# Design review: a minibinder for a PIN domain nuclease

The target is the PIN domain nuclease of a Pseudomonadota toxin-antitoxin system.

Target sequence: MSKMILDASAILAYLFDESSAEMVTPVLENGQGIMSSVNYAEVVSKLIDHHMPAEAIRAALDDLDVEVIAFDTQQAFITGELRADSKPLGLSLGDRACLALASVLQLPVLTADHHWTLMPGTLDVRVIREKKRG

Starting binder: NKPPLIVNIKLLKKMLSQSDDPEDRREIREMLRFVRENIDNPDIDVHEVFRQYFELEDRIRRRRAQ

Structure prediction before any mutation:
Amino acid sequence: MSKMILDASAILAYLFDESSAEMVTPVLENGQGIMSSVNYAEVVSKLIDHHMPAEAIRAALDDLDVEVIAFDTQQAFITGELRADSKPLGLSLGDRACLALASVLQLPVLTADHHWTLMPGTLDVRVIREKKRG
Amino acid sequence: NKPPLIVNIKLLKKMLSQSDDPEDRREIREMLRFVRENIDNPDIDVHEVFRQYFELEDRIRRRRAQ
């Protein structure tokens, strides 16, 4: 199993134990998750909105064992370049930061947002989904 | 209040999976039971629940250090 980029929605699905996290769980439990520091901030912001104390947020995120990659100027430029194709799809700055990181690292991405699959290019975008019942 | 309690349960489950001592496991299971029984309680104090989690973590860590 190779490393994968996880956006904020994928991490939150895991943290909140949503059924859609079935694809995310093995990535994190095998130590293969990577995320942009921008998406890390989005996750922290969401947990703050849910009234988690800061030390609890830190514990929960540390427990993920995910590799957090700093958002540098190379990623920032690519994030900006993605605006033209991503704006019609409603992708946020954070979504584009995730895609920029995936572009730099040439790694597949897990997200809950199917609109990411409509982006042009060759990035491997996988949408998390509920487990089908047989 | 439900999402942060779900995170608390996830942290407790991991603590339980990493603990072999029967008394530690009993304490973790008791806390798991408490949080689960209050998952839909709108009056639950999320900060107090996490304070109790860290207190339990500290007790277990000290026992393992002996």
């Amino acid at each position: 199993m190779s490393k994968m980029i996880l956006d904020a929605s994928a991490i939150l699905a895991y943290l909140f134990d949503e059924s859609s996290a079935e694809m995310v769980t093995p990535v994190l439990e095998n130590g293969q998750g990577i995320m942009s520091s921008v998406n890390y901030a989005e996750v922290v912001s969401k947990l703050i909105d849910h009234h988690m104390p800061a030390e609890a947020i830190r514990a929960a995120l540390d427990d993920l064992d995910v590799e957090v990659i700093a958002f540098d100027t190379q990623q920032a430029f690519i994030t900006g370049e993605l605006r033209a194709d991503s704006k019609p799809l409603g992708l946020s700055l954070g979504d584009r930061a995730c895609l920029a990181l995936a572009s730099v690292l040439q790694l597949p991405v897990l997200t809950a947002d199917h609109h990411w699959t409509l982006m042009p290019g060759t990035l491997d975008v996988r949408v998390i989904r509920e487990k089908k019942r047989g | 209040n439900k999402p942060p309690l779900i995170v608390n349960i996830k942290l407790l489950k991991k603590m339980l999976s990493q603990s072999d001592d029967p008394e530690d496991r009993r304490e973790i299971r008791e806390m798991l039971r408490f949080v689960r029984e209050n998952i839909d309680n709108p009056d639950i104090d999320v900060h107090e629940v996490f304070r109790q989690y860290f207190e339990l973590e500290d007790r277990i860590r000290r026992r393992r250090a002996q």

All structures here are generated by a model, and all effects on binding are predicted from them, not measured.

## Contacts on binder helices 1 and 3

Round 1 makes I6H+K10R+H47F+F50D, and the modelled interface deteriorates sharply against the starting design, which serves as the reference until bettered. In that design, binder I6 rests on target F16 and D17. Binder K10 lies along target Y14 and L15, hydrogen bonding to the Y14 backbone and forming a salt bridge with D17. On helix 3, binder H47 meets target P53, while binder F50 covers target M52, P53 and A56. The variant cannot be placed reliably. Putting a carboxylate against that nonpolar patch is a plausible cause, but any of the changes could contribute.

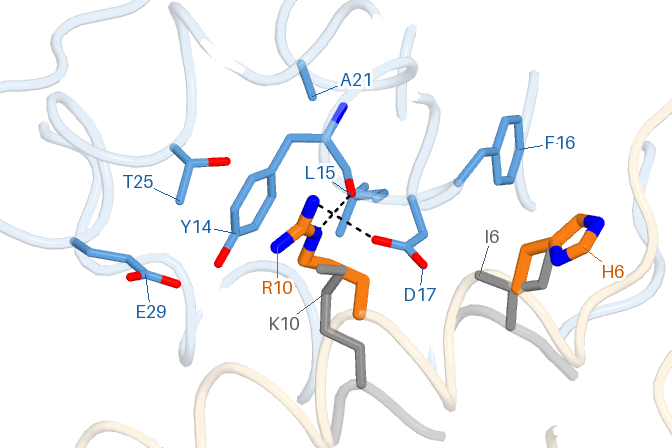
Binder changes K10R and I6H near target Y14, L15, F16 and D17, with old side chains in gray, new ones in orange and target residues in blue. Here and below, any dashes link polar atoms that lie close in one sampled model; only those that persist from model to model count as bonds in the text.

With K14Y+F50S in round 2, the modelled interaction gets much weaker. Binder K14 originally leans on target D63 and pairs with its charge, an attraction tyrosine cannot supply. Serine, meanwhile, offers little of the nonpolar surface of binder F50. No dependable binding geometry emerges, so both explanations are inferences from the old contacts.

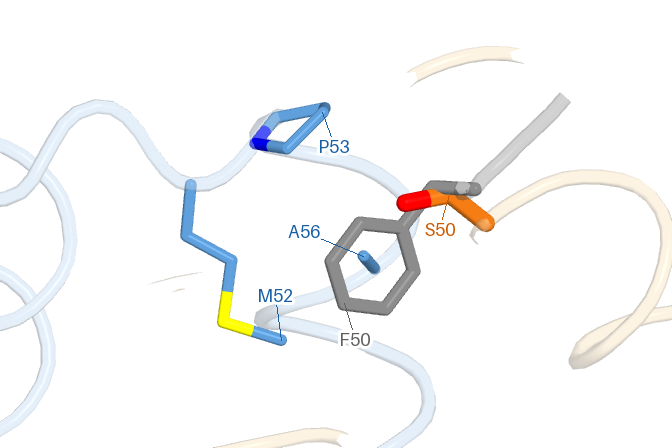
Binder change F50S beside target M52, P53 and A56.

Round 3 tries P3S+P4N, and the modelled interface holds about level. Binder S3 touches target F16 and H50 as proline does. Binder N4 stays against target M52 and trades packing on H50 for a hydrogen bond to its backbone. The start of helix 1 apparently accepts small polar residues, though the pair is not carried forward.

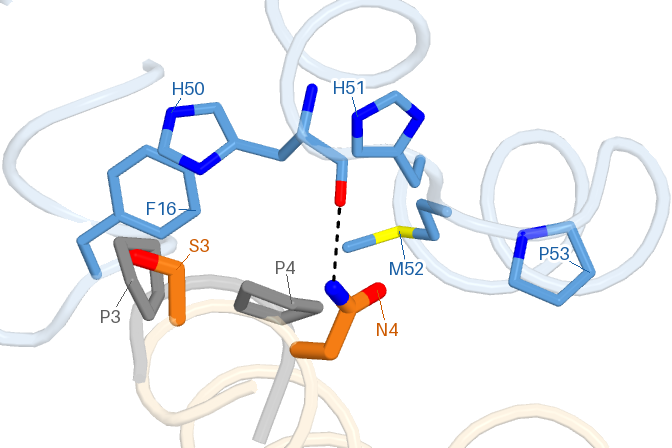
Binder changes P4N and P3S near target F16, H50 and M52.

P3Y+P4L+K10L+F50R, in round 4, leaves the modelled interaction far weaker. The new contacts are unknown because the binder's position is uncertain. Leucine cannot make the polar bonds of binder K10, and arginine brings a charge to the patch around target M52. Either could be costly, as could the bulkier replacements for the prolines beside target H50.

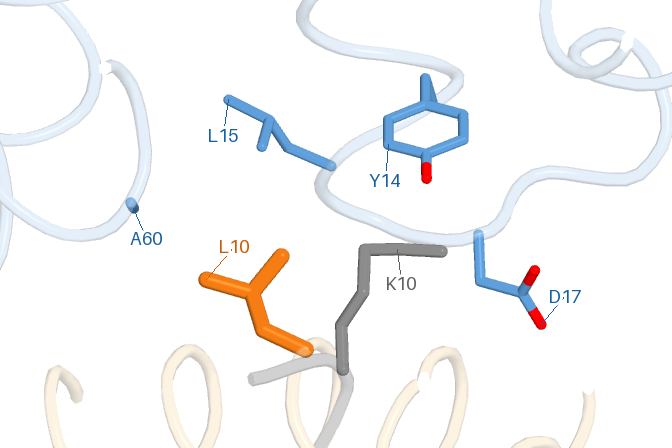
Binder change K10L beside target Y14, L15 and D17.

## The middle of helix 1 and its surroundings

In round 5, K10M+L11F makes the modelled interface deteriorate. Binder F11 reaches target A56, A59 and A60, whereas L11 contacts target D63. Binder M10, however, only grazes target L15, giving up the bonds to Y14 and D17. An aromatic ring seems a reasonable partner for alanines, so the lost lysine is the likelier liability, although neither change is tested alone.

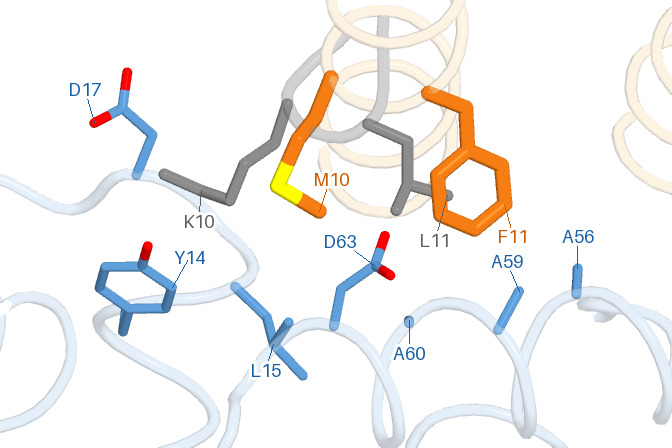
Binder changes L11F and K10M with target Y14, L15, D17, A56, A59, A60 and D63.

Round 6 introduces V7T+H47N, and the modelled interaction weakens greatly. Binder V7 nestles among target L15, F16 and M52. Threonine keeps the M52 contact and hydrogen bonds to the L15 backbone, but no longer packs against F16. Binder N47 retains only a trace of histidine's contact with target P53. Since threonine and valine are close in size, polarity in a hydrophobic site may be the problem, perhaps compounded by the loss at P53.

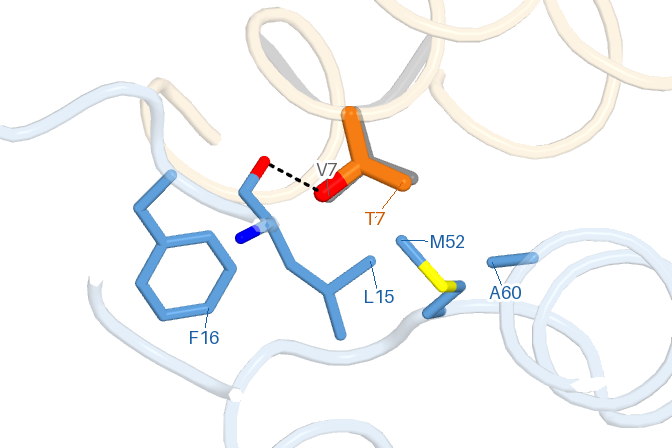
Binder change V7T among target L15, F16 and M52.

Round 7 brings P3K+L11M, and the modelled interface improves, making this the new reference. Binder K3 preserves the contacts with target F16 and H50. Binder M11 settles on target A59 and A60 in place of leucine's contact with D63. Elsewhere, binder K10 adds packing against target D17, while binder K14 loses its salt bridge to target D63. Flexible methionine may fit the shallow alanine surface well, but its contribution cannot be separated from that of K3.

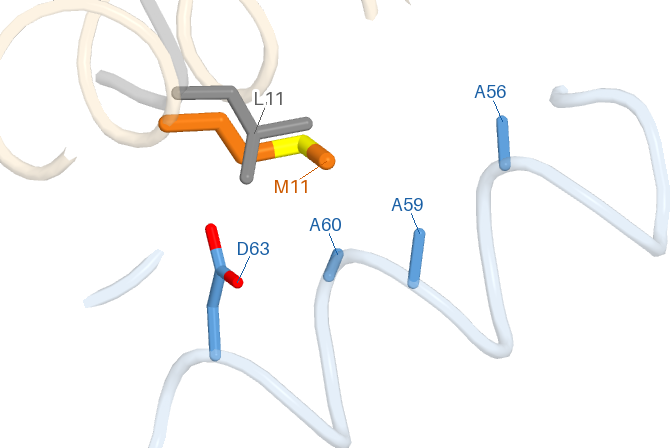
Binder change L11M beside target A56, A59, A60 and D63.

## The helix 3 aromatics and the N-terminus

Under N1R+P4I+F50A+Y53F in round 8, the modelled interface deteriorates severely. In the reference, binder N1 and Y53 merely brush target H50 and D63, respectively. Binder P4 sits against target H50 and M52, and binder F50 against target M52 and A56. The variant has no trustworthy placement. Stripping the F50 ring back to a methyl group probably leaves a gap, though the other changes may also matter.

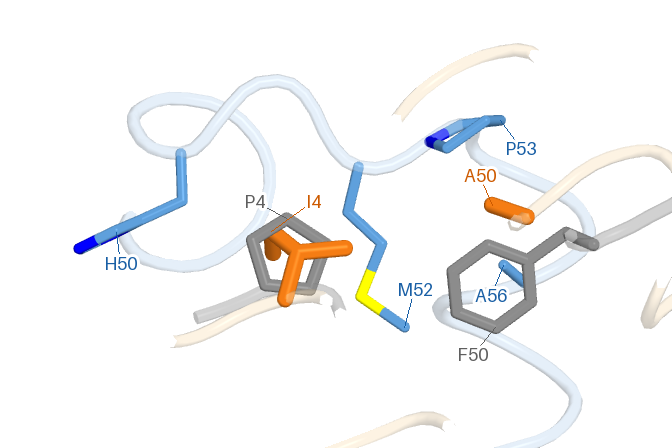
Binder changes P4I and F50A near target H50, M52, P53 and A56.

Round 9 tests F50L+F54M, and the modelled interaction becomes much weaker. Together, these binder phenylalanines cover target M52, E55, A56 and A59. Both replacements are hydrophobic, yet the model finds no convincing way to seat the binder. This suggests that at least one position needs the size or flat shape of a ring.

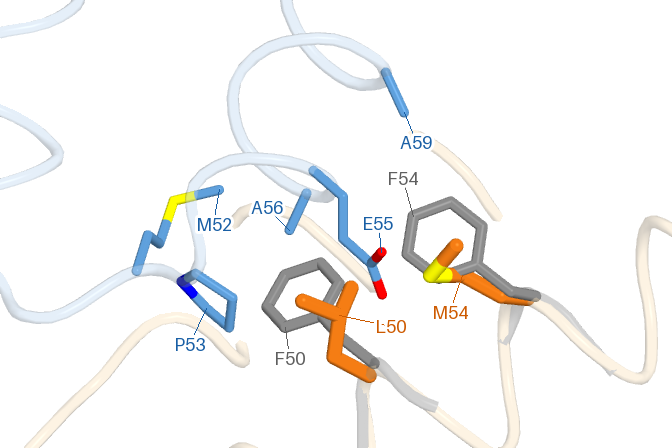
Binder changes F50L and F54M, overlaid on the reference pose, with target M52, P53, E55, A56 and A59.

With N1D+R64A in round 10, the modelled interaction gets stronger, and both changes enter the reference. Where asparagine hardly reaches target H50, binder D1 packs against it and forms a hydrogen bond. A carboxylate is a good acceptor for a histidine NH, which may explain the gain. Binder position 64 has no persistent target contact before or after, although an indirect effect of alanine on helix 3 remains possible.

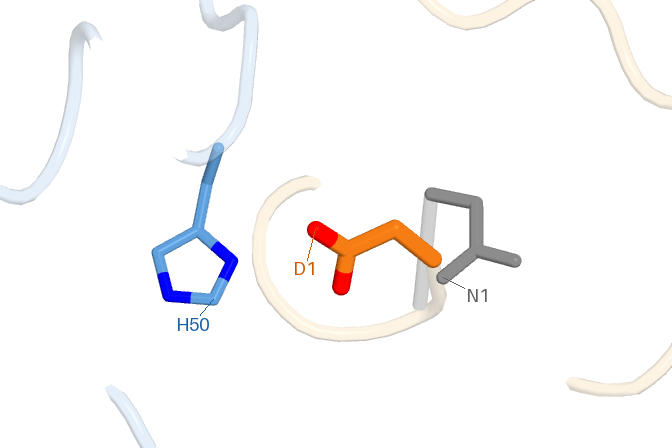
Binder change N1D beside target H50.

## The hydrophobic center and its polar rim

V7R+K14I, in round 11, causes a large deterioration of the modelled interface. Arginine puts a long, charged side chain where binder V7 fits among target L15, F16 and M52. Isoleucine removes the charge of binder K14, which in this reference touches target D63 and forms a salt bridge with D65. Both look like chemical mismatches, but the predicted complex is too uncertain to show their effects.

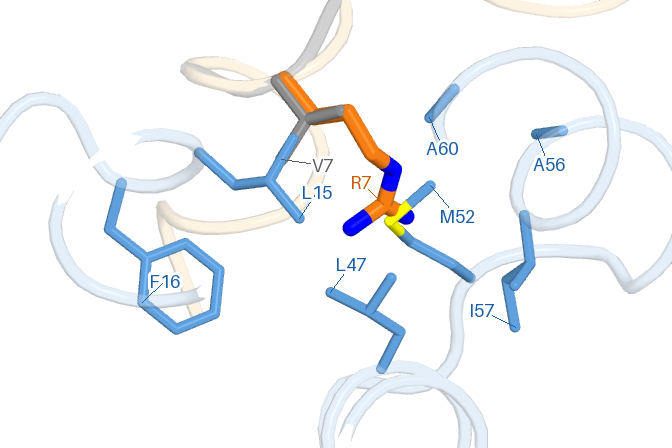
Binder change V7R, overlaid on the reference pose, with target residues including L15, F16 and M52.

Round 12 combines D1P+K3P+K10N+M11F, and the modelled interaction is far weaker. Binder P1 and N10 have no lasting target contact, so the links to target H50 and D17 from those positions disappear. Binder P3 still meets target F16 and H50, and binder F11 covers target A56, A59 and A60. Other contacts shift: binder K14 moves its salt bridge from target D65 to D63 while losing packing there, binder V46 meets target H51, and binder F54 leaves target A59. As in round 5, F11 arrives with the loss of K10, so its own effect is unresolved.

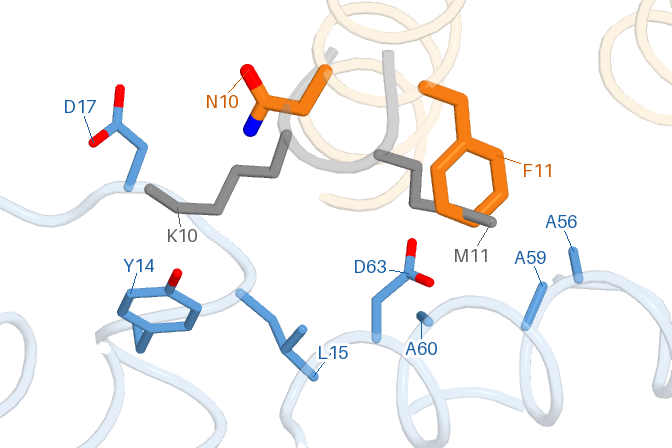
Binder changes M11F and K10N with target Y14, L15, D17, A56, A59 and A60.

After D1S+I6A in round 13, the modelled interface deteriorates. Binder S1 fails to hold target H50, and binder A6 keeps target F16 but no longer reaches D17. A new salt bridge between binder K3 and target E18 apparently does not make up for what the shorter side chains surrender.

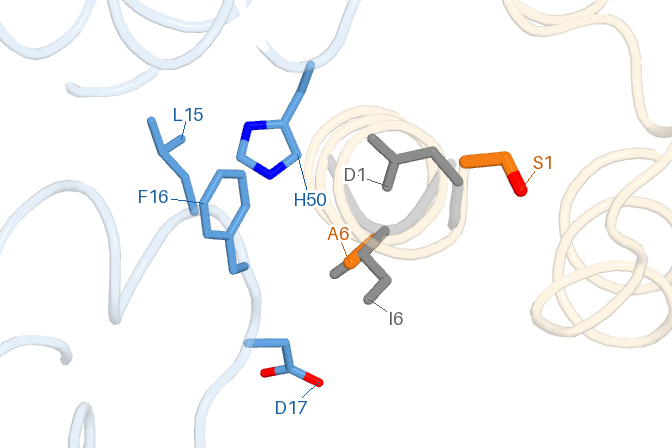
Binder changes I6A and D1S near target F16, D17 and H50.

Round 14 applies D1M+F54R, and the modelled interaction weakens sharply. Binder M1 lies on target H51 instead of bonding to H50. Binder R54 makes no sustained contact where phenylalanine covers target E55, A56 and A59, and binder K10 also slips off target L15. Although target E55 is acidic, arginine forms no stable pair with it, suggesting that packing matters more here than opposite charge.

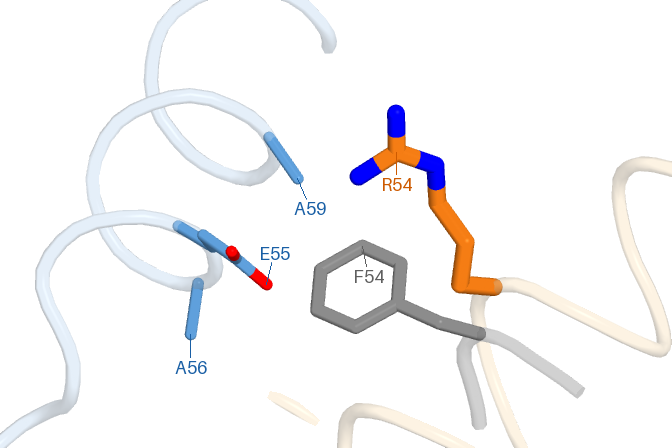
Binder change F54R beside target E55, A56 and A59.

M11W+K14Y follows in round 15, and the modelled interface deteriorates greatly. Tryptophan may be too bulky for the place binder M11 occupies against target A59 and A60, while tyrosine cannot preserve the salt bridge to target D65. Without a reliable structure for the variant, neither explanation can be confirmed.

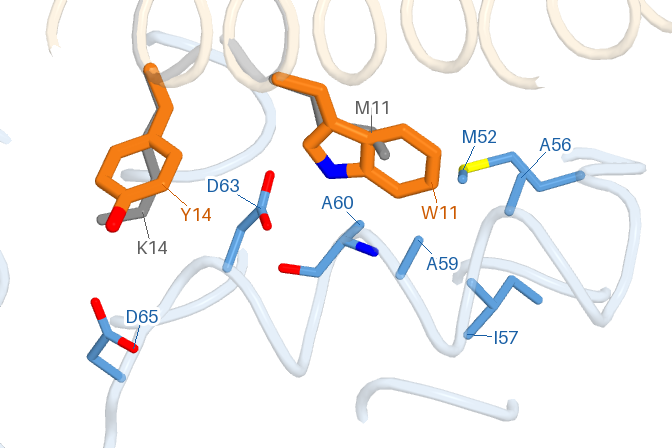
Binder changes M11W and K14Y, overlaid on the reference pose, near target A59, A60, D63 and D65.

## The binder's periphery

Round 16 makes D20E+D24S+D40N+E57R, and the modelled interface improves, so all four changes are kept. None of the original binder residues holds a steady target contact, and of the replacements only R57 skims the target, at A59. The contacts do not explain the gain. One possibility is that a more positive binder better complements a site containing target E55, D63 and D65.

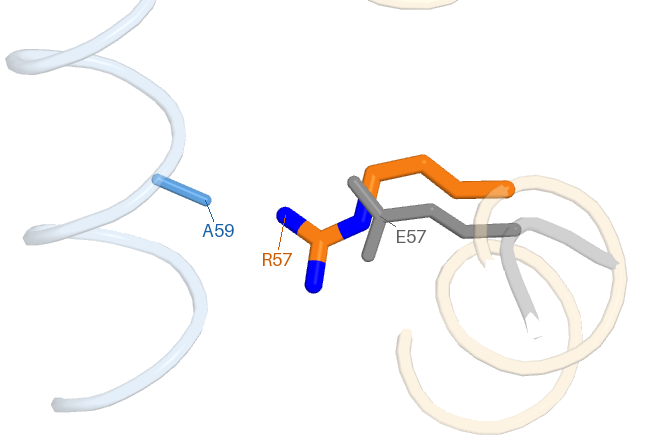
Binder change E57R near target A59.

## The interface as a whole

The best design comes from round 16 and carries N1D+P3K+L11M+D20E+D24S+D40N+E57R+R64A. Its modelled interaction is much stronger than that of the starting binder, and its interface is predicted with confidence.

Final binder: DKKPLIVNIKMLKKMLSQSEDPESRREIREMLRFVRENINNPDIDVHEVFRQYFELRDRIRRRAAQ

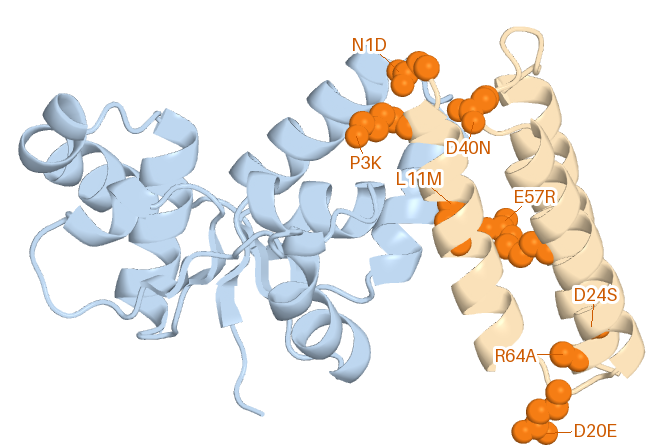
The final complex, with the target in pale blue, the binder in pale orange and side chains that differ from the start as orange spheres.

The predictions favor a hydrophobic center built from binder helices 1 and 3, though every round combines changes, so individual preferences are inferred. Binder position 7 suits a compact nonpolar residue such as valine against target L15, F16 and M52. Binder positions 50 and 54 suit phenylalanines over target M52, P53, E55, A56 and A59, and position 11 suits methionine on target A59 and A60. Binder I6 and H47 extend the packing to target F16 and P53, respectively.

Around that center, the predictions favor specific polar partners: binder D1 for target H50, binder K10 for target D17 and the Y14 backbone, and binder K14 for target D65 and the D63 backbone. Binder positions 3 and 4 appear more tolerant, and less negative charge on the periphery may help. The modelled results argue against charged or polar residues at binder positions 7, 50 and 54, against giving up the helix 3 phenylalanines or the lysines at 10 and 14, and, more tentatively, against large aromatics at position 11.